# Mutating a minibinder against a bacterial cyclic nucleotide-binding domain-containing protein

Target: MNINKDLHNLISEIPVFQGFDAEDTEILSQYLFPKELPMDGIVCKEGQHGSFLSFVVSGKLDIIKTVDNKEVIISTISRGDSLGEMALIDGLTRSATVRACNDSTILILRRDSFNTLLEKHPQVGIKILKGVARLLSLNLRKASAQITTYMTMAQ

Starting binder, 91 residues: MPSRAFRRLRRLLRRARRRIPDPDEFRRQLRRLERSDNPDKFILIILLIMEFIFRAFSGDEDVPVSASDFDEMSEEELRELIEEFEEYVEQ

Predicted starting complex, target first:
Amino acid sequence: MNINKDLHNLISEIPVFQGFDAEDTEILSQYLFPKELPMDGIVCKEGQHGSFLSFVVSGKLDIIKTVDNKEVIISTISRGDSLGEMALIDGLTRSATVRACNDSTILILRRDSFNTLLEKHPQVGIKILKGVARLLSLNLRKASAQITTYMTMAQ
Amino acid sequence: MPSRAFRRLRRLLRRARRRIPDPDEFRRQLRRLERSDNPDKFILIILLIMEFIFRAFSGDEDVPVSASDFDEMSEEELRELIEEFEEYVEQ
Repeated sequence: MNINKDLHNLISEIPVFQGFDAEDTEILSQYLFPKELPMDGIVCKEGQHGSFLSFVVSGKLDIIKTVDNKEVIISTISRGDSLGEMALIDGLTRSATVRACNDSTILILRRDSFNTLLEKHPQVGIKILKGVARLLSLNLRKASAQITTYMTMAQ
Repeated sequence: MPSRAFRRLRRLLRRARRRIPDPDEFRRQLRRLERSDNPDKFILIILLIMEFIFRAFSGDEDVPVSASDFDEMSEEELRELIEEFEEYVEQ
């Protein structure tokens, strides 16, 4: 069997774990919880405490916010996407509801598990923090560009 | 003849069962994973077993379980380990 190789292949598809070698992956695998969700299954609800980072392995999930008592789908995520990067760091409540559109599988890295990983394997933990920082930096650049576009469209 | 890895992992699973009083989350996820069409479901079940063991011993210094431990077992031994895990989380 080639379990370690198959895990490495799976992890390498997730951008937050960019730069992980096989040893990093072997260590990380001790801290990941897989969760299978049926259609309409909830990963987290807006306003609830949810101190974990999630990565989509398969399926599609909607990011939903409540606006004027209506659910609004802000975006849809799929294999390779992650969410909850900030919750890993600050432990604050979730800003959106995440709901499966179909049968979906995610990997969960809980904040307490990450804190243990950071303590026992700081080199791996630092790689994860760099990956989270990179993702947050990209998201901030996208948001900034979108704001600039809206401002220029007012002409 | 069971491998050293299989005997070690079975022992760790038995110890973990005694330390996790409510395996409901693991049971639900195992059932869903077994029914899923996910091509990676076998790997995901192994991750679930690793997390079960990790959670049981999170207060201890170190009870290392890694993918390498599972690679030392035959496919039949791994199937037996998964069946035993299923028994532990069913009740």

All structures and binding changes here come from computer predictions, not from measurements.

## M73L

Binder M73 sits in a loop and makes no lasting contact with the target. In the M73L variant, predicted recognition of the target is intact. The leucine finds no partner either, which probably explains why the swap matters so little. The starting design remains the running best.

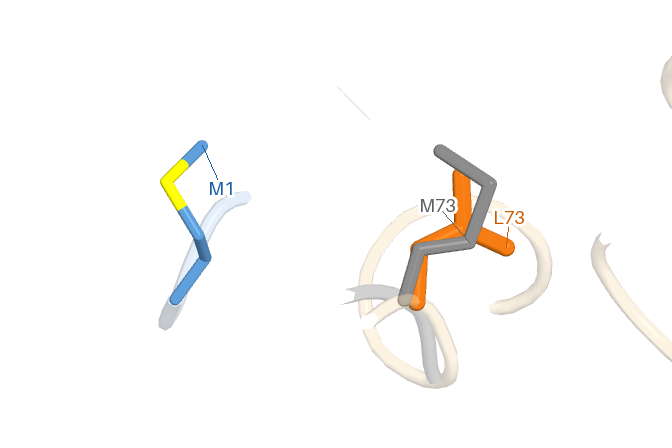
Binder M73L with target M1, showing the old side chain in gray, the new one in orange and the target in blue. The close-ups each come from a single predicted structure, whose polar contacts are dashed; the text follows the consensus of the predictions, so the two can differ.

## L33F and S58E

Binder L33, in helix 2, rests against target E36, while binder S58 is a loop residue with no stable partner. Should the binder carry L33F and S58E, its affinity is predicted to rise.

The phenylalanine spreads across target P34, K35 and E36, and a broad ring plausibly covers this stretch better than leucine. The new glutamate lies near target D112, a like charge. Binder D40 also trades its salt bridge to target R79 for contact with target L10. The ring is the more obvious explanation, but neither mutation is tested alone. Both enter the running best.

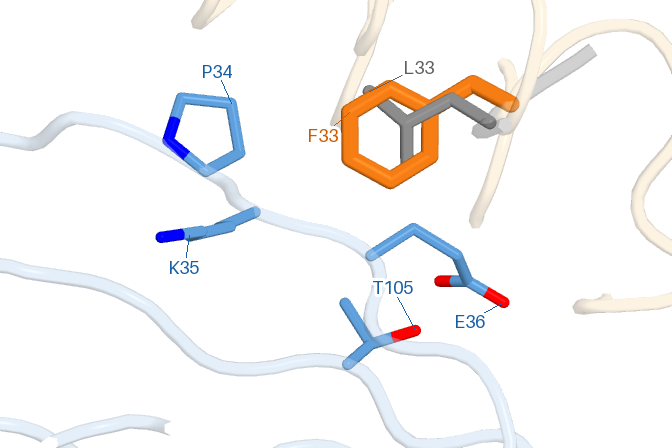
Binder L33F with target P34, K35, E36 and T105.

## F33H and D71F

Binder F33 covers target P34 through E36. Binder D71, in helix 4, touches target N2 and I3 and hydrogen-bonds to the backbone of I3 and N4. Together, F33H and D71F severely compromise predicted affinity.

No reliable binding arrangement emerges, so there are no new contacts to read. Aspartate suits the exposed backbone NH groups at the start of a helix, and phenylalanine cannot replace those bonds, though this pair alone cannot assign blame. Neither is kept.

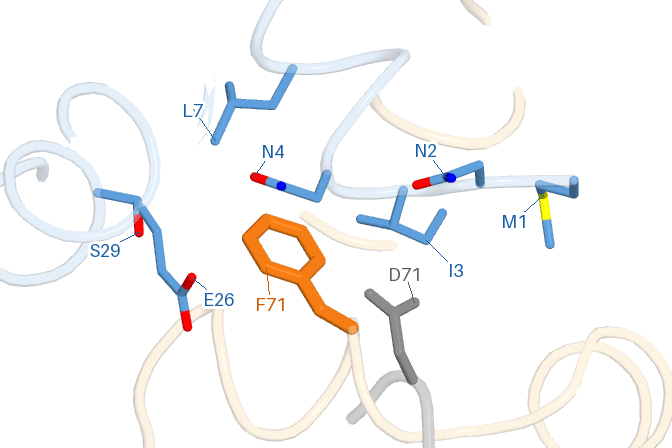
Binder D71F with target M1, N2, I3, N4, L7, E26 and S29.

## E25Y and L48E

Binder E25 in helix 2 and L48 in helix 3 both lie against target F33, and L48 also meets target P34. In the E25Y/L48E variant, predicted recognition is much poorer, and the binder cannot be placed with confidence. Burying a charge against phenylalanine and proline is probably costly, although the bulky tyrosine could contribute. Both are dropped.

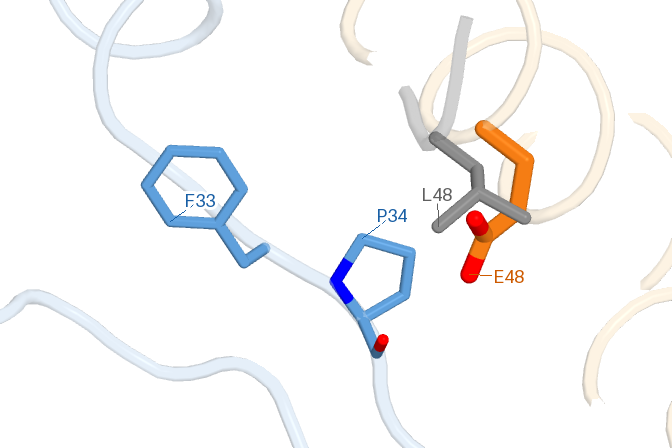
Binder L48E with target F33 and P34.

## F54R

Binder F54, in helix 3, leans on target Y31. Should the binder carry F54R, its affinity is expected to rise.

Arginine keeps the Y31 contact and adds hydrogen bonds to target S113 and the backbone of target Q30. Binder R32 also picks up contact with target P38. The site seems to suit a long side chain whose stem can lie along a ring while its tip reaches polar partners. F54R joins the running best.

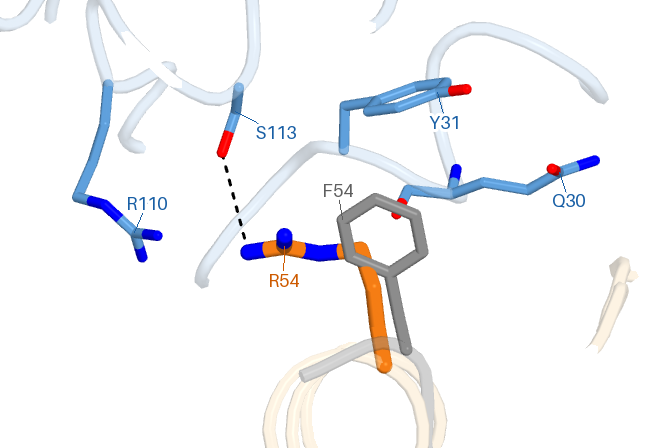
Binder F54R with target Q30, Y31, R110 and S113.

## L47M and Y88V

Binder L47, in helix 3, contacts target L7, S29 and P34. Binder Y88, in helix 5, has no regular target contact. The L47M and Y88V mutations boost predicted affinity.

Methionine retains target L7 and P34 and reaches L32 and L107 in place of S29, while the valine stays off the interface. Elsewhere, binder S36 hydrogen-bonds to target E36 and the backbones of binder D60 and E61 bond to target K120, though binder M50 loses target Q30. A flexible, unbranched chain may fit this hydrophobic patch better, but an indirect effect of Y88V cannot be excluded. Both are carried forward.

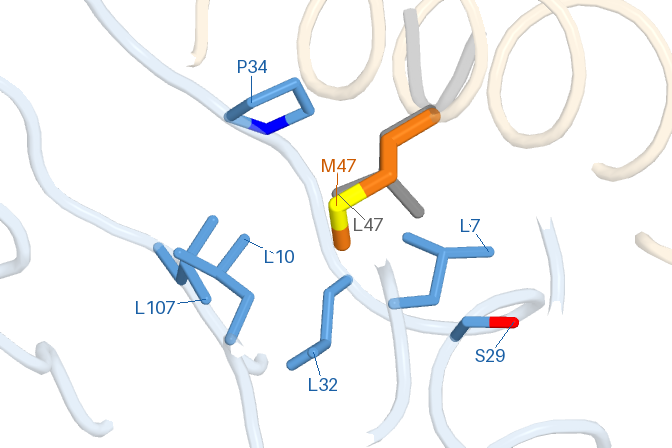
Binder L47M with target L7, L10, S29, L32, P34 and L107.

## F33H and L78M

Binder F33 spans target P34 through E36, and binder L78, in helix 5, touches target M1. In the F33H/L78M variant, predicted recognition is essentially unchanged.

Histidine stays against target P34 and E36 and hydrogen-bonds to the P34 backbone. Methionine contacts target M1 and I3, while the bonds to target K120 disappear. Since histidine is tolerated here, D71F looks the likelier cause of the earlier collapse. The running best stays as it is.

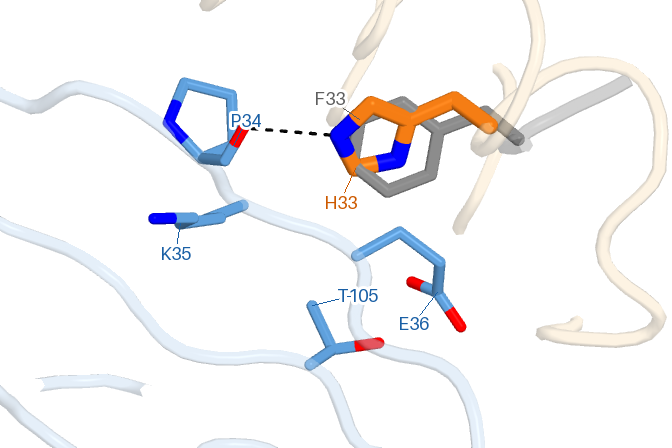
Binder F33H with target P34, K35, E36 and T105.

## F33Q

This design changes only binder F33, the ring over target P34, K35 and E36. With F33Q, affinity is expected to fall sharply.

Glutamine only grazes target E36. The binder shifts, and its E25, F26 and Q29 all lose hold of target F33. Leucine, phenylalanine and histidine each maintain contact here, so a flexible polar chain may lack the packing surface needed to seat helix 2. The mutation is discarded.

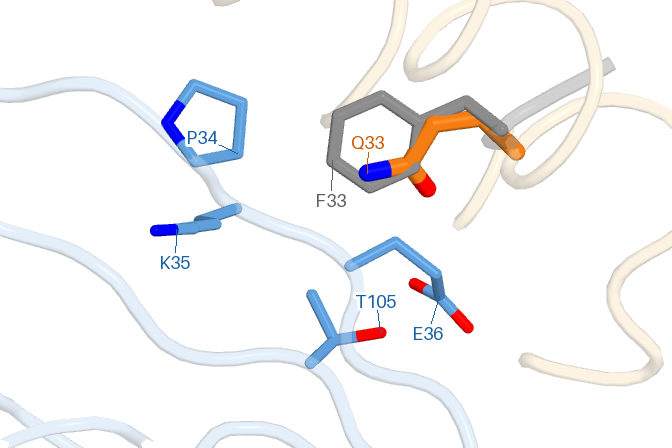
Binder F33Q with target P34, K35, E36 and T105.

## N38S

Binder N38, in the loop before helix 3, hydrogen-bonds to target T105. The N38S mutation compromises predicted affinity.

Serine makes no lasting contact, probably because it is too short. Binder Q29, F33 and D40 gain contacts with target E36, T105 and V57 respectively, but binder E25, F26 and Q29 come off target F33. The asparagine may therefore help position the neighboring helix, and it is retained.

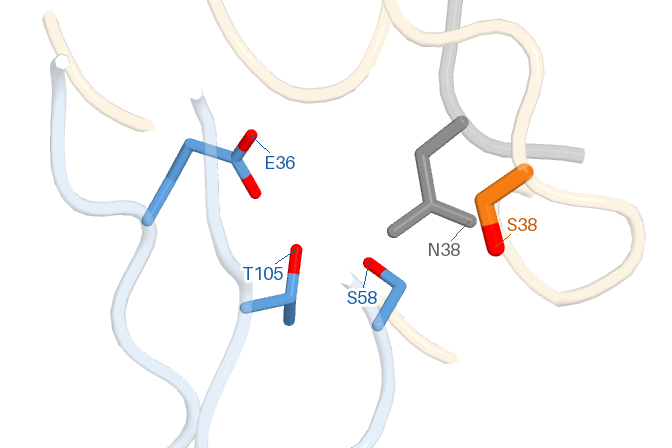
Binder N38S with target E36, S58 and T105.

## E25M and I46W

Binder E25 touches target F33, and binder I46, in helix 3, touches target I3. In the E25M/I46W variant, predicted recognition is far poorer, with no trustworthy complex to inspect. Tryptophan may be too large for the space beside target I3, but its effect cannot be separated from that of E25M. Neither is adopted.

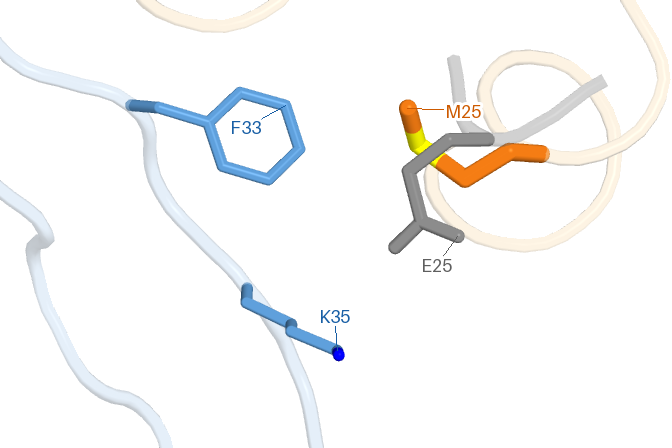
Binder E25M with target F33 and K35.

## E51V and R54L

Both positions are in binder helix 3. E51 lies against target F33, while R54 contacts target Q30 and Y31 and hydrogen-bonds to S113 and the Q30 backbone. Should the binder carry E51V and R54L, its affinity is predicted to drop steeply.

The docking becomes uncertain. Leucine cannot make arginine's hydrogen bonds, but phenylalanine could not either and still gave a defined interface. Loss of the ring contact, or a short valine that favors helices poorly, may also matter. Both are left behind.

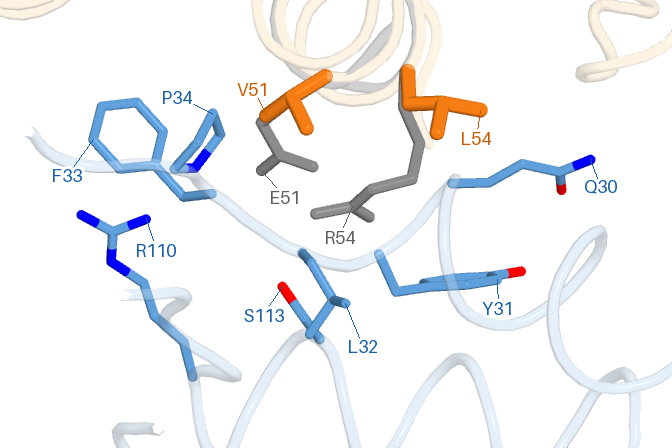
Binder E51V and R54L laid onto the earlier design's pose, with target Q30, Y31, L32, F33, P34, R110 and S113.

## S66N

Binder S66, in the loop before helix 4, touches target E26 and hydrogen-bonds to it. The S66N mutation spares predicted affinity. Asparagine keeps the contact without the hydrogen bond, suggesting that this bond is dispensable. The running best keeps its serine.

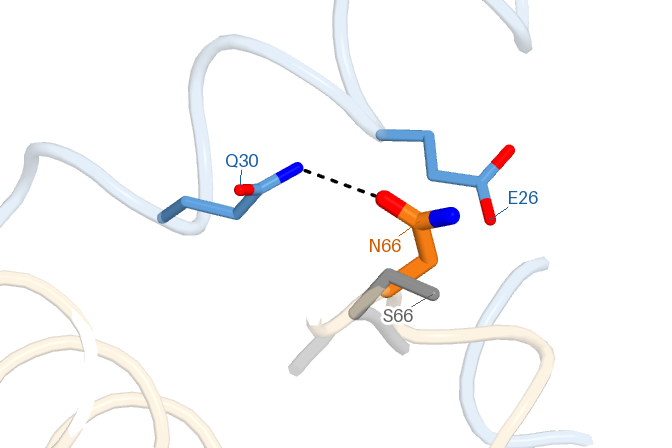
Binder S66N with target E26 and Q30.

## D40W and S68H

Binder D40, a loop residue, only brushes target L10 and V57. Binder S68, in helix 4, hydrogen-bonds to target N4 and E26 and also bonds to E26 through its backbone. In the D40W/S68H variant, predicted recognition is much weaker, and no dependable pose is found. Histidine may crowd the serine's polar site, or tryptophan may not fit beside target L10. Both are rejected.

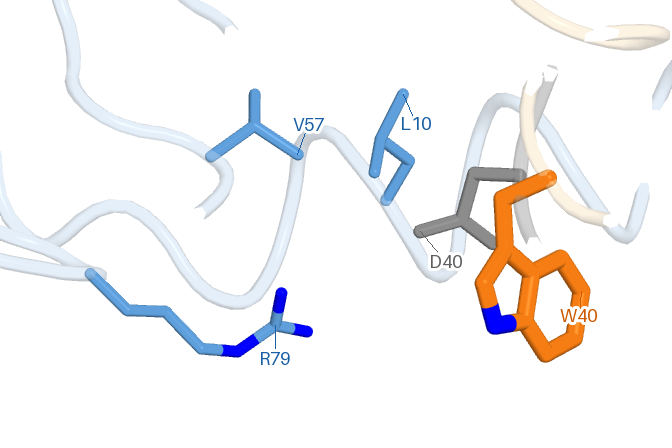
Binder D40W laid onto the earlier design's pose, with target L10, V57 and R79.

## R32Q and F70L

Binder R32, in helix 2, lies against target E36 and hydrogen-bonds to its backbone. Binder F70, in helix 4, contacts target I3. With R32Q and F70L, affinity is expected to hold steady.

Glutamine just skims target E36 and L37, and leucine hardly reaches target I3. Meanwhile, binder E25 forms a salt bridge with target R110, and binder E58 and A67 meet target T116 and E26 respectively. These gains may offset the losses, or the original contacts may be minor. The running best is unchanged.

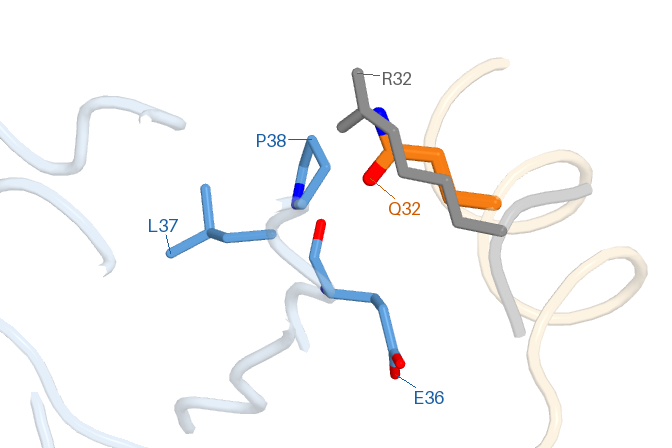
Binder R32Q with target E36, L37 and P38.

## E25Q and S68I

Binder E25 rests on target F33, and binder S68 hydrogen-bonds to target N4 and E26. The E25Q and S68I mutations lower predicted affinity.

Glutamine preserves the contact with target F33, but isoleucine makes only glancing contact with N4 and E26. Binder E51 loses target F33 and the bonds to target K120 vanish, despite some new packing by binder M47, M50 and E58. Losing the serine's hydrogen bonds is the likelier cause, consistent with the S68H design, though neither change at 68 is isolated. The pair is not kept.

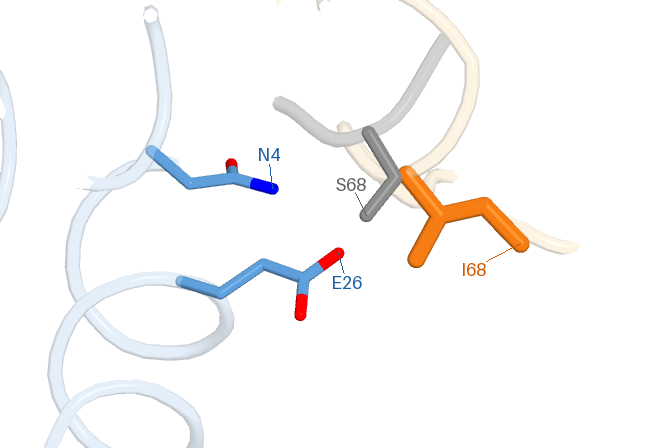
Binder S68I with target N4 and E26.

## F26Y and I43V

Binder F26, in helix 2, contacts target F33. Binder I43, in helix 3, contacts target I3, D6 and L7. In the F26Y/I43V variant, predicted recognition is better.

Tyrosine stays on target F33, and valine keeps D6 and L7 but gives up I3. Binder E51 gains target L32, while binder F70 loses target I3. The smaller valine might let helix 3 settle differently, but the contacts do not clearly explain the gain. Both mutations enter the running best.

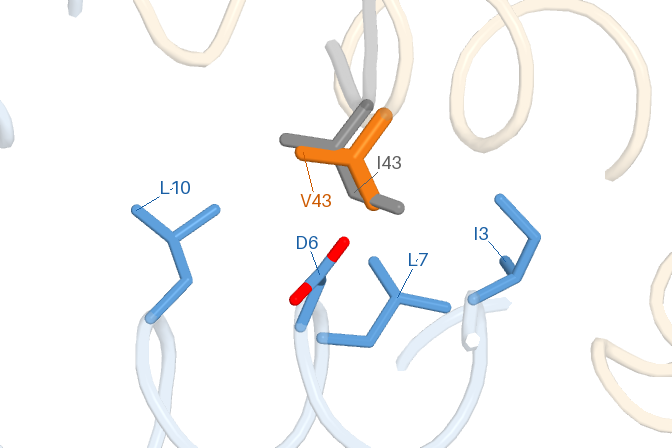
Binder I43V with target I3, D6, L7 and L10.

## S36D and S66A

These binder loop serines each hydrogen-bond to a target glutamate, S36 to E36 and S66 to E26. Should the binder carry S36D and S66A, its affinity is predicted to fall a long way.

Aspartate puts a negative charge beside target E36, while alanine still touches E26. Binder F42, E51 and D60 lose their contacts with target M1, L32 and K120 respectively. Because S66N gave up the same hydrogen bond without penalty, repulsion from S36D is the stronger suspect. Neither is carried forward.

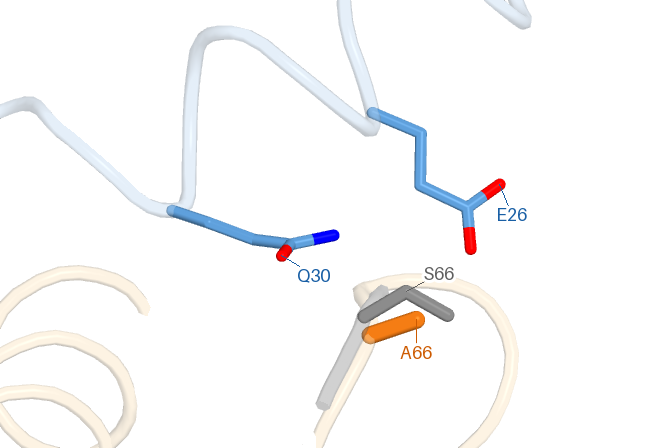
Binder S66A with target E26 and Q30.

## The best design and what the target wants

The overall best carries F26Y, L33F, I43V, L47M, F54R, S58E and Y88V. It has a confidently modelled interface and is predicted to bind far better than the start.

Final binder: MPSRAFRRLRRLLRRARRRIPDPDEYRRQLRRFERSDNPDKFVLIIMLIMEFIRRAFEGDEDVPVSASDFDEMSEEELRELIEEFEEVVEQ

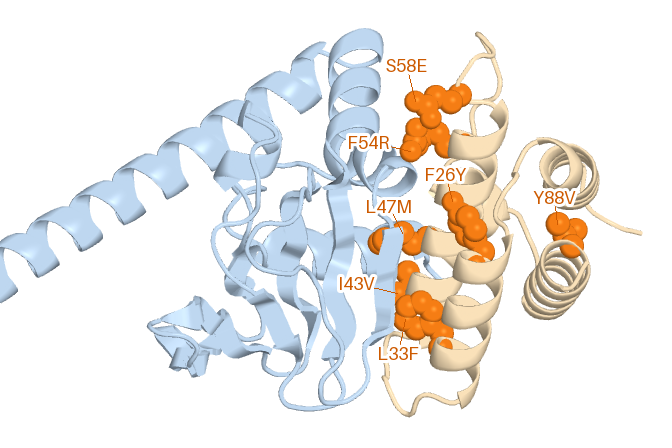
The final complex, with the target in pale blue, the binder in pale orange and side chains that differ from the start as orange spheres.

The predictions favor a hydrophobic center on binder helix 3. M47 reaches target L7, L32, P34 and L107, L48 covers target F33 and P34, and the modestly sized V43 and I46 meet the target's N-terminal helix. From helix 2, the favored residues are an aromatic at 26 against target F33 and a ring at 33 across target P34 through E36.

Around that center, the predictions favor well-placed polar side chains. The clearest cases, each tested alone, are binder R54, which reaches target Q30, Y31 and S113, and binder N38, which bonds to target T105. Binder S36 with target E36, S68 with target N4 and E26, and D71 with the target's I3 and N4 backbone also look worth keeping. Binder 66 and 73 tolerate the conservative swaps tried.

The predictions argue against glutamine at binder 33 and serine at 38. Less certainly, since the evidence comes from paired mutations, they disfavor negative charge at 36 or 48, bulky replacements at 40, 46, 68 or 71, and short hydrophobic residues at 51 and 54 together.